# Designing a minibinder against CheY

The target is the chemotaxis protein CheY from Oscillatoriales.

Target sequence: MTNVLVVEDNLLNWKVFEKVLTKLGGFAAQLSEDVETIIEIVKANKADIILMDICLENSYYNGKPINGIEITKLLKANPHTAKVPIMLVTAIGTAKDSEHYMELSGADGFMGKPIVDHQVFISEIKSLIFAKE

Starting binder sequence: RRRRRRRRREEEEEEIAERLRRIFRRAGISASLATRLIPRAMFLFSLFADDDDGPGSSDEIMIIAAAFVYQFLEYLRFRRRRRRRRRRRRRRQ

Predicted starting complex, target first:
């Protein structure tokens, strides 16, 4: 079963994402905001893709605030976690801003909030997972 | 018989749509955006309604509406931050 790790700090968004991922996508879904937990999940091969919210308001690493761009950079820089696809989930309204954040972070894809077409959302996730075969 | 069942289902769907419109309006979402969001929210509701393990239908409507409201507010906060940065760069010249 394909496992999706969702990095999101809003539990209402998580409940919608969980339902869409499991019911529409046929995936298993899990939630974390903790960088060390994220790393352990990925190293253990328990995440086939990460959906990374850029705007994490209460996430910390080594006592320092950290956002989804910085977490993505950290994961891509570590050879034990670098291969997992990461899709940014972002409130940024322009394609130019999204391209900038992908280049800055090393992420493999993006999806803009509000996520309103859930079939497209699932299709993009599948595209990223299976394009690396 | 078919016409009567179709009328009742359409009435139920319109009641849900009206609840969503009220929720979105109270959250400050424009009528134009709400019109685009409602069909998507109703699709999500059908996914929750088919799940025997899910929350009750009233909770599901509130969860879906709250998620759309939250994502929209995130979008607005980001746009205000970006506009402030553009003003600062222009003043530098």
């Amino acid at each position: 079963m394909t496992n999706v790790l969702v990095v999101e700090d809003n539990l209402l968004n998580w409940k919608v994402f969980e339902k869409v991922l499991t019911k529409l996508g046929g995936f298993a879904a899990q939630l974390s905001e903790d960088v060390e937990t994220i790393i352990e999940i990925v190293k253990a091969n328990k995440a086939d893709i990460i959906l990374m919210d850029i705007c994490l308001e209460n996430s910390y690493y080594n006592g320092k605030p950290i956002n989804g761009i910085e977490i993505t950079k950290l994961l891509k820089a570590n050879p034990h976690t670098a291969k997992v696809p990461i899709m940014l989930v972002t409130a940024i309204g322009t394609a130019k801003d999204s391209e900038h954040y992908m280049e800055l972070s090393g992420a493999d894809g993006f999806m803009g909030k509000p996520i309103v077409d859930h079939q497209v959302f699932i299709s993009e996730i599948k595209s990223l997972i299976f394009a690396k075969e | 018989r078919r016409r009567r069942r179709r009328r009742r289902r359409e009435e139920e769907e319109e009641e849900i749509a009206e609840r969503l419109r009220r929720i979105f309006r109270r959250a400050g979402i424009s009528a134009s955006l709400a019109t685009r969001l409602i069909p998507r929210a109703m699709f999500l509701f059908s996914l929750f309604a088919d799940d025997d393990d899910g929350p009750g239908s009233s909770d599901e409507i509130m969860i879906i509406a709250a998620a759309f409201v939250y994502q929209f507010l995130e979008y607005l906060r980001f746009r205000r931050r970006r506009r402030r940065r553009r003003r600062r760069r222009r003043r530098r010249q």

All structures and outcomes here come from computation, so they are plausible predictions that no experiment has checked.

## Step 1: p.Phe68Ala and p.Gln71Ser

What do these substitutions do to the interaction with the target?

They are predicted to loosen it greatly, so the starting design remains the parent. On the binder's third helix, Phe68 rests against target His118, while Gln71 hydrogen-bonds to target Asn13 and the Ile115 backbone. The variant has no reliable pose, perhaps because the shorter side chains cannot reach these partners.

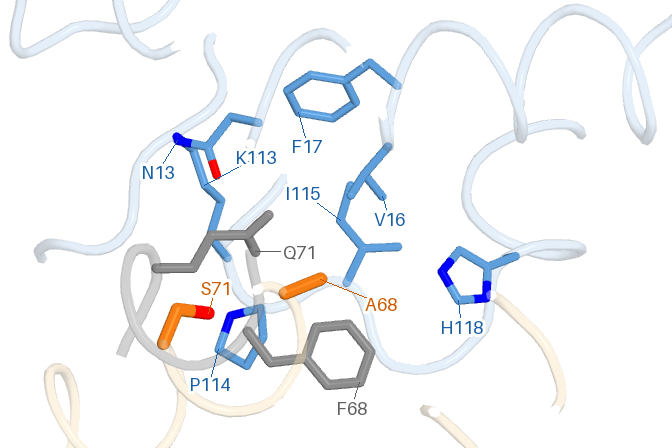
Binder p.Phe68Ala and p.Gln71Ser near target Asn13, Ile115 and His118, with old side chains gray, new ones orange and target residues blue. Here and below, any dashes link polar atoms that lie close in one sampled model; the discussion ignores those that don't recur across predictions.

## Step 2: p.Ala67Ser and p.Arg79Gln

What is the binding outcome of this pair?

A predicted improvement, and the variant becomes the parent. In helix 3, Ser67 keeps alanine's contact with target Val16 and adds a hydrogen bond to target Asn13, which binder Gln71 releases. Gln79 grazes target Gly93, where arginine has no lasting partner. A small hydroxyl seems to suit this partly polar spot, though either substitution could be responsible.

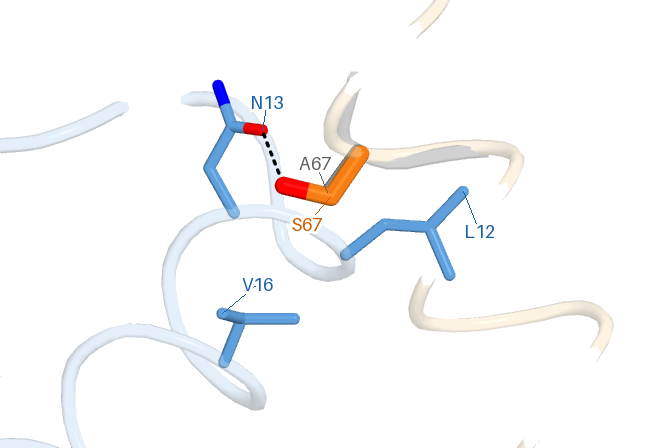
Binder p.Ala67Ser beside target Leu12, Asn13 and Val16.

## Step 3: p.Arg40Phe and p.Ile63Val

Are these substitutions likely to harm binding?

Yes, a loss is predicted, and the parent stays. Arg40, in binder helix 2, forms a salt bridge with target Asp117. Phenylalanine gives that up and lies against target Val116 and His118, which loses contact with binder Phe68. Val63 retains isoleucine's contacts with target Leu12 and Lys15, making position 40 the likelier cause.

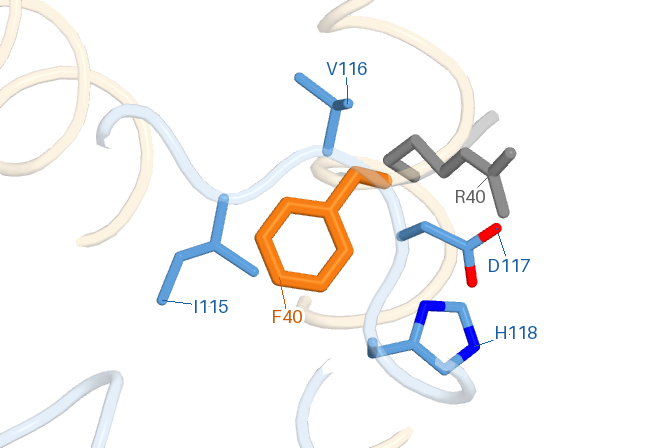
Binder p.Arg40Phe with target Val116, Asp117 and His118.

## Step 4: p.Phe68Pro and p.Gln79Ile

Is this pair a gain, a loss or a wash?

A large predicted loss, so both are dropped. In the parent, Phe68 covers target Val116 and His118, and Gln79 only brushes target Gly93. The variant finds no dependable pose. Proline lacks the backbone hydrogen that a helix needs, so it may distort binder helix 3.

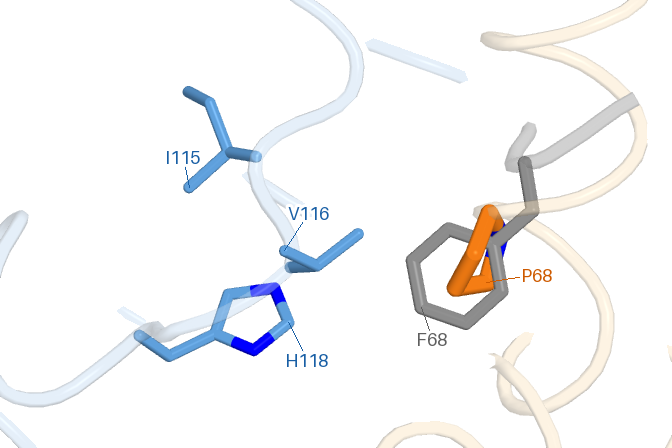
Binder p.Phe68Pro near target Ile115, Val116 and His118.

## Step 5: p.Arg36Leu, p.Ala66Leu and p.Phe78Ala

What is the likely effect of these three?

Likely a gain in binding, and all three carry forward. Leu66 turns a glancing contact with target Leu12 into hydrophobic packing. Ala78 keeps target Ala91 but lets go of Cys55, suggesting the ring is dispensable. Position 36 has no steady partner either way. Meanwhile, binder Arg40 trades its salt bridge for a hydrogen bond to the target's Val116 backbone.

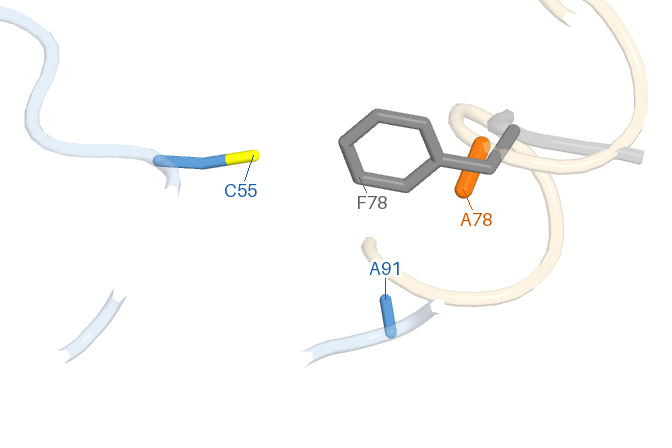
Binder p.Phe78Ala beside target Cys55 and Ala91.

## Step 6: p.Leu44Phe and p.Asp53Glu

Is a colleague right to think this variant binds more poorly than the parent?

Yes, predicted binding is far poorer, and the parent stands. Leu44, in helix 2, sits against target Val16 and His118, while the binder's loop residue Asp53 just reaches target Lys19. No convincing pose emerges, possibly because a rigid ring crowds the space that leucine fills.

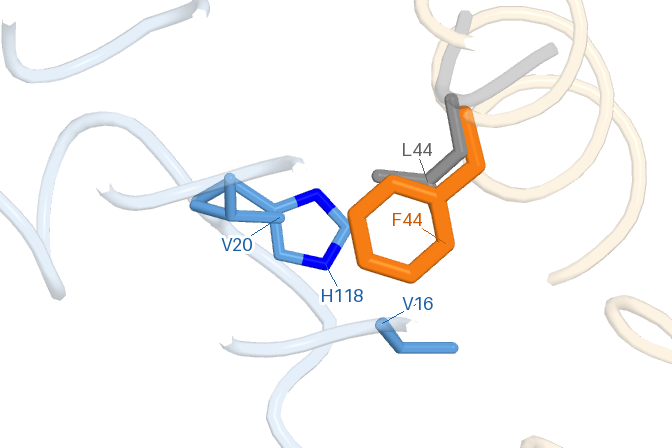
Binder p.Leu44Phe among target Val16, Val20 and His118.

## Step 7: p.Arg40Lys, p.Tyr70Lys and p.Tyr75Gln

How does this trio change the interaction?

It loosens the modelled interaction and is set aside. Lys40 still meets target Val116 but lacks arginine's hydrogen bond to its backbone. Tyr70 lies on target Asn10 and Leu12, whereas lysine only skims Asn10 and Asn13. Gln75 preserves the contact with target Pro114. The lost bond and the lost flat surface at 70 may both matter.

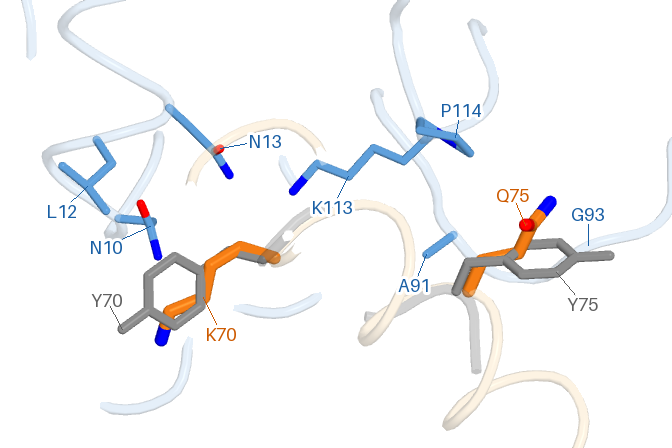
Binder p.Tyr70Lys and p.Tyr75Gln with target Asn10, Leu12, Asn13 and Pro114.

## Step 8: p.Leu37Glu and p.Glu74Asp

What outcome for binding follows from these two?

A steep predicted reduction, leaving the parent in place. Binder Glu74 forms a salt bridge with target Lys113, close to the target's acidic Glu8 and Asp53. The variant has no trustworthy pose. The shorter aspartate may miss the lysine yet still feel the repulsion, and Glu37 brings charge where leucine grazes the hydrophobic target Val116.

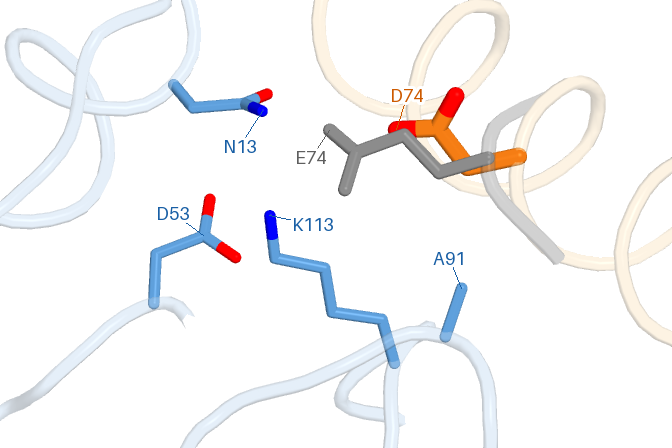
Binder p.Glu74Asp near target Asp53 and Lys113.

## Step 9: p.Leu44Tyr and p.Phe48Glu

Is this pair likely to be harmful?

Yes, likely very harmful, and neither is kept. In the parent's helix 2, Leu44 contacts target Val16 and His118, and Phe48 lies along target Lys19. Although glutamate could pair with that lysine, the model settles on no clear pose. A ring at 44 again accompanies a large loss, which hints at limited room.

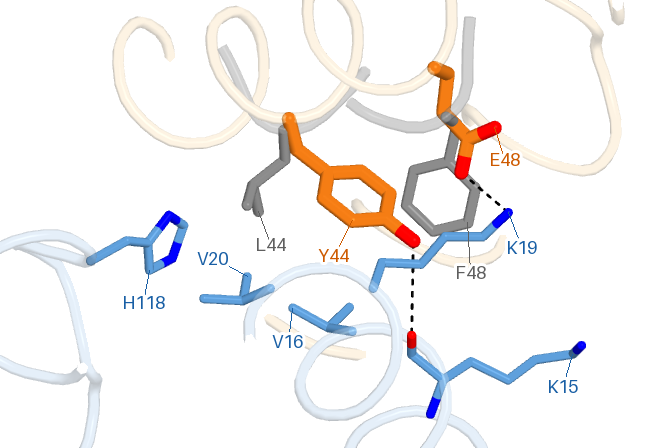
Binder p.Leu44Tyr and p.Phe48Glu facing target Val16, Lys19 and His118.

## Step 10: p.Ser67Lys and p.Tyr75Arg

As a quick check, is this a gain, a loss or a wash?

A heavy loss in the prediction, so the parent is unchanged. Lys67 keeps target Val16 but swaps serine's hydrogen bond to target Asn13 for one to the Ile115 backbone. Arg75 leaves target Pro114 and bonds to the Lys113 backbone. These bonds probably cannot repay the cost of placing two long, positive side chains in the interface.

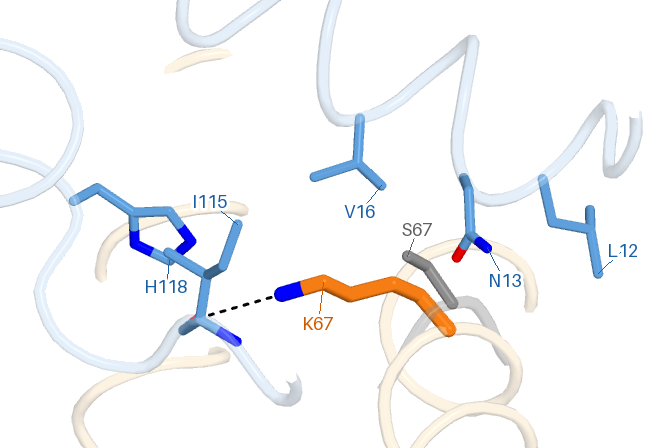
Binder p.Ser67Lys with target Asn13, Val16 and Ile115.

## Step 11: p.Tyr70Thr, p.Gln71Leu and p.Arg82Ser

What effect are these substitutions likely to have?

Likely a large loss in binding, and they are discarded. Leu71 still contacts target Lys113 and Pro114 but cannot hydrogen-bond to the Ile115 backbone. Thr70 retains only light contact with target Asn10 and Leu12, and Ser82 forfeits the salt bridge with target Asp97. Binder Ser67 also loses its bond to target Asn13, so the damage may be cumulative.

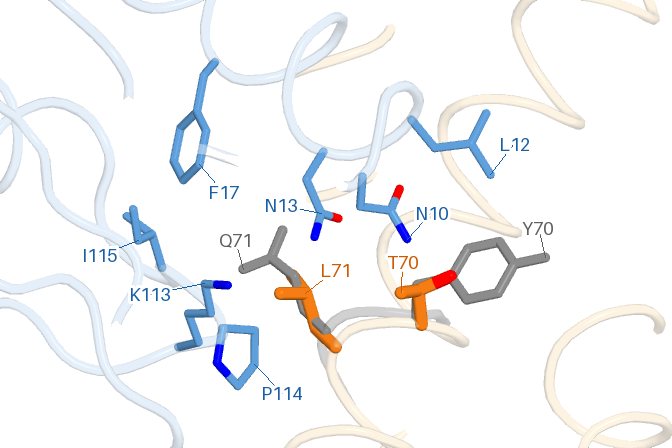
Binder p.Tyr70Thr and p.Gln71Leu near target Asn10, Leu12, Pro114 and Ile115.

## Step 12: p.Phe48Trp, p.Phe68Asp and p.Tyr75Val

A colleague expects this variant to bind less well than the parent. Is that so?

No, predicted binding is comparable, and the parent is retained. Trp48 spans target Lys15 as well as Lys19, and Val75 stays on target Pro114. Asp68 abandons the ring's contacts with target Val116 and His118. The pose shifts and binder Phe43 picks up target His118, so gains and losses may cancel.

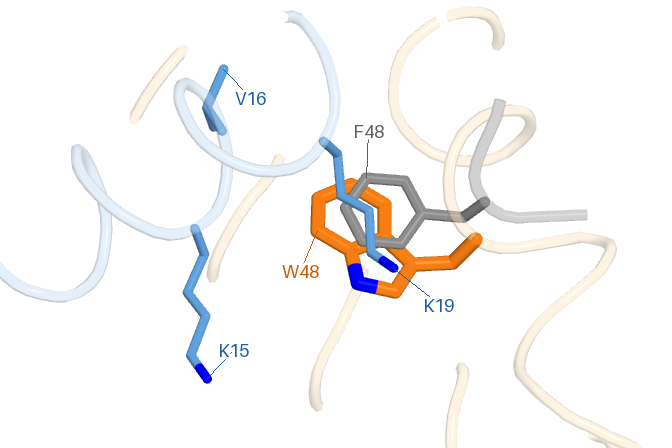
Binder p.Phe48Trp against target Lys15, Val16 and Lys19.

## Step 13: p.Leu66Gly and p.Arg82Ala

What happens to the interaction with these two?

It is predicted to tighten, making this the new parent. Gly66 gives up most of leucine's contact with target Leu12, which binder Ser67 now meets. Ala82 exchanges the salt bridge with target Asp97 for packing on Gly93, and binder Gln79 hydrogen-bonds to that glycine's backbone. Smaller side chains may let helix 3 sit closer.

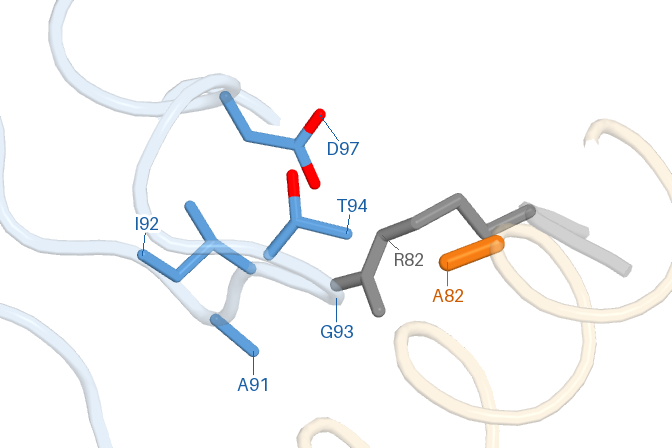
Binder p.Arg82Ala near target Gly93 and Asp97.

## Step 14: p.Ile64Met and p.Ala78Asn

How does binding come out with this pair?

With a sharp predicted reduction, so the parent holds. Binder position 64 grazes target Val16 before and after. Asn78 meets target Ala91 and Ile92 as alanine does, but binder Gln79 loses its hold on target Gly93. A polar amide may sit poorly on this hydrophobic patch, though methionine's part is not separated.

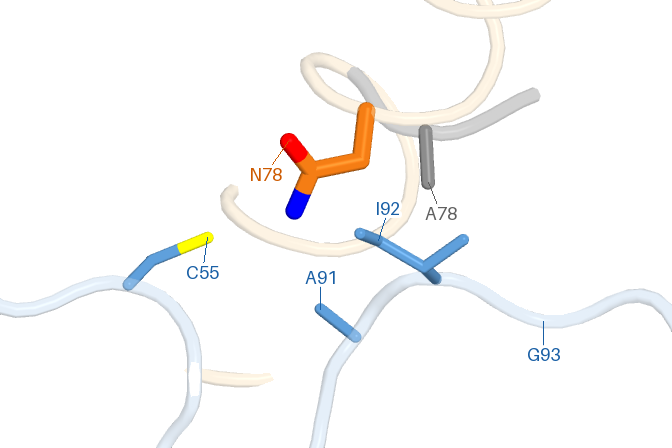
Binder p.Ala78Asn beside target Ala91, Ile92 and Gly93.

## Step 15: p.Leu47Glu, p.Gly66Ile and p.Arg86Gln

Is this combination likely to hurt binding?

Yes, it likely does, and it is not adopted. Leu47, in helix 2, rests on target Val20 and Lys23, whereas glutamate moves to Leu24, a poor partner for a charge. Ile66 packs against target Leu12 as binder Ser67 loses that contact. Gln86 drops a faint touch on target Thr94. A new salt bridge from binder Glu60 to target Lys19 apparently does not compensate.

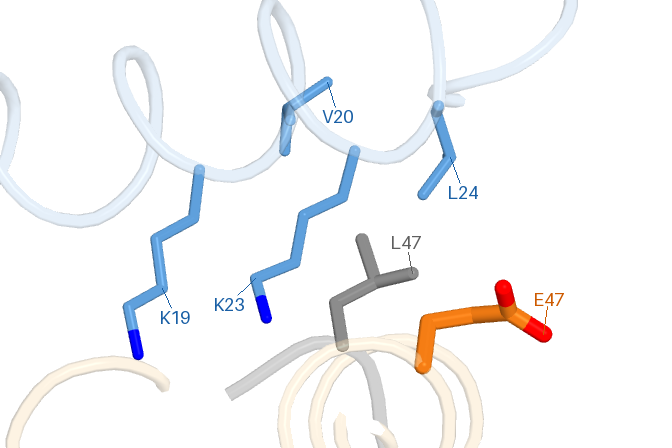
Binder p.Leu47Glu with target Val20, Lys23 and Leu24.

## Step 16: p.Tyr70Leu and p.Phe72Pro

Gain, loss or wash for these two?

A large computed loss, and the parent remains. Leu70 gives up tyrosine's contact with target Asn10 and only brushes Leu12. Pro72 loses phenylalanine's light contact with target Pro114 and may kink helix 3. The pose shifts, separating binder Ser67 from target Asn13 and binder Phe68 from target Val116.

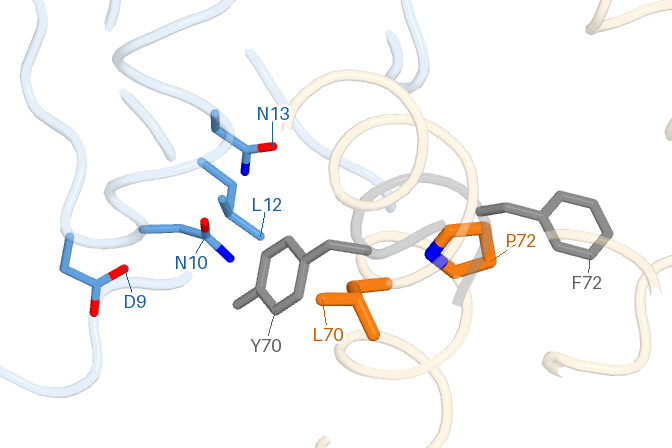
Binder p.Tyr70Leu and p.Phe72Pro, with target Asn10, Leu12 and Asn13.

## The final design

The best design comes from step 13 and carries p.Arg36Leu, p.Ala66Gly, p.Ala67Ser, p.Phe78Ala, p.Arg79Gln and p.Arg82Ala. It is predicted to bind far better than the start, with a confidently modelled interface.

Final sequence: RRRRRRRRREEEEEEIAERLRRIFRRAGISASLATLLIPRAMFLFSLFADDDDGPGSSDEIMIIAGSFVYQFLEYLRAQRRARRRRRRRRRRQ

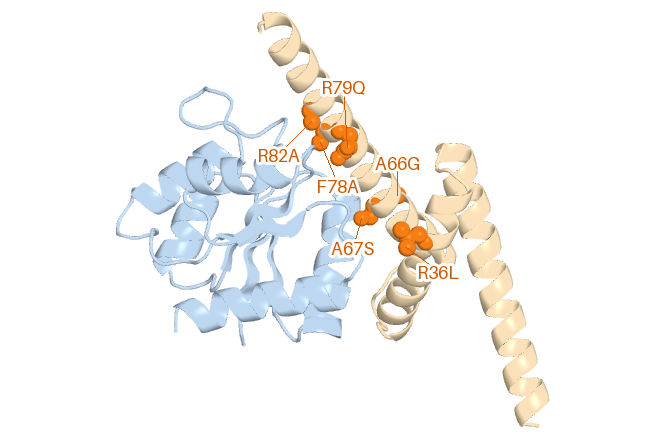
The final complex, with the target pale blue, the binder pale orange and side chains that differ from the start as orange spheres.

## What CheY wants from a binder

Every step combines substitutions, so individual preferences are inferences. On binder helix 2, the predictions favor leucines at 44 and 47 against target Val16, Val20 and His118, an aromatic at 48 along target Lys19, and Arg40 bonding to the target's Val116 backbone.

On helix 3, they favor precisely placed polar groups: Ser67 for target Asn13, Gln71 for the target's Ile115 backbone, Glu74 for target Lys113 and Gln79 for the target's Gly93 backbone. Tyr70 covers target Asn10, and alanines at 78 and 82 fit against the target loop from Ala91 to Gly93. Binder Phe68 contacts target Val116, though one variant with a shifted pose manages without it.

The predictions argue against prolines within helix 3, rings at 44, charge at 47, long positive side chains at 67 or 70, and shortening 71 or 74. They also suggest that a salt bridge can be worth trading for close packing and a backbone hydrogen bond.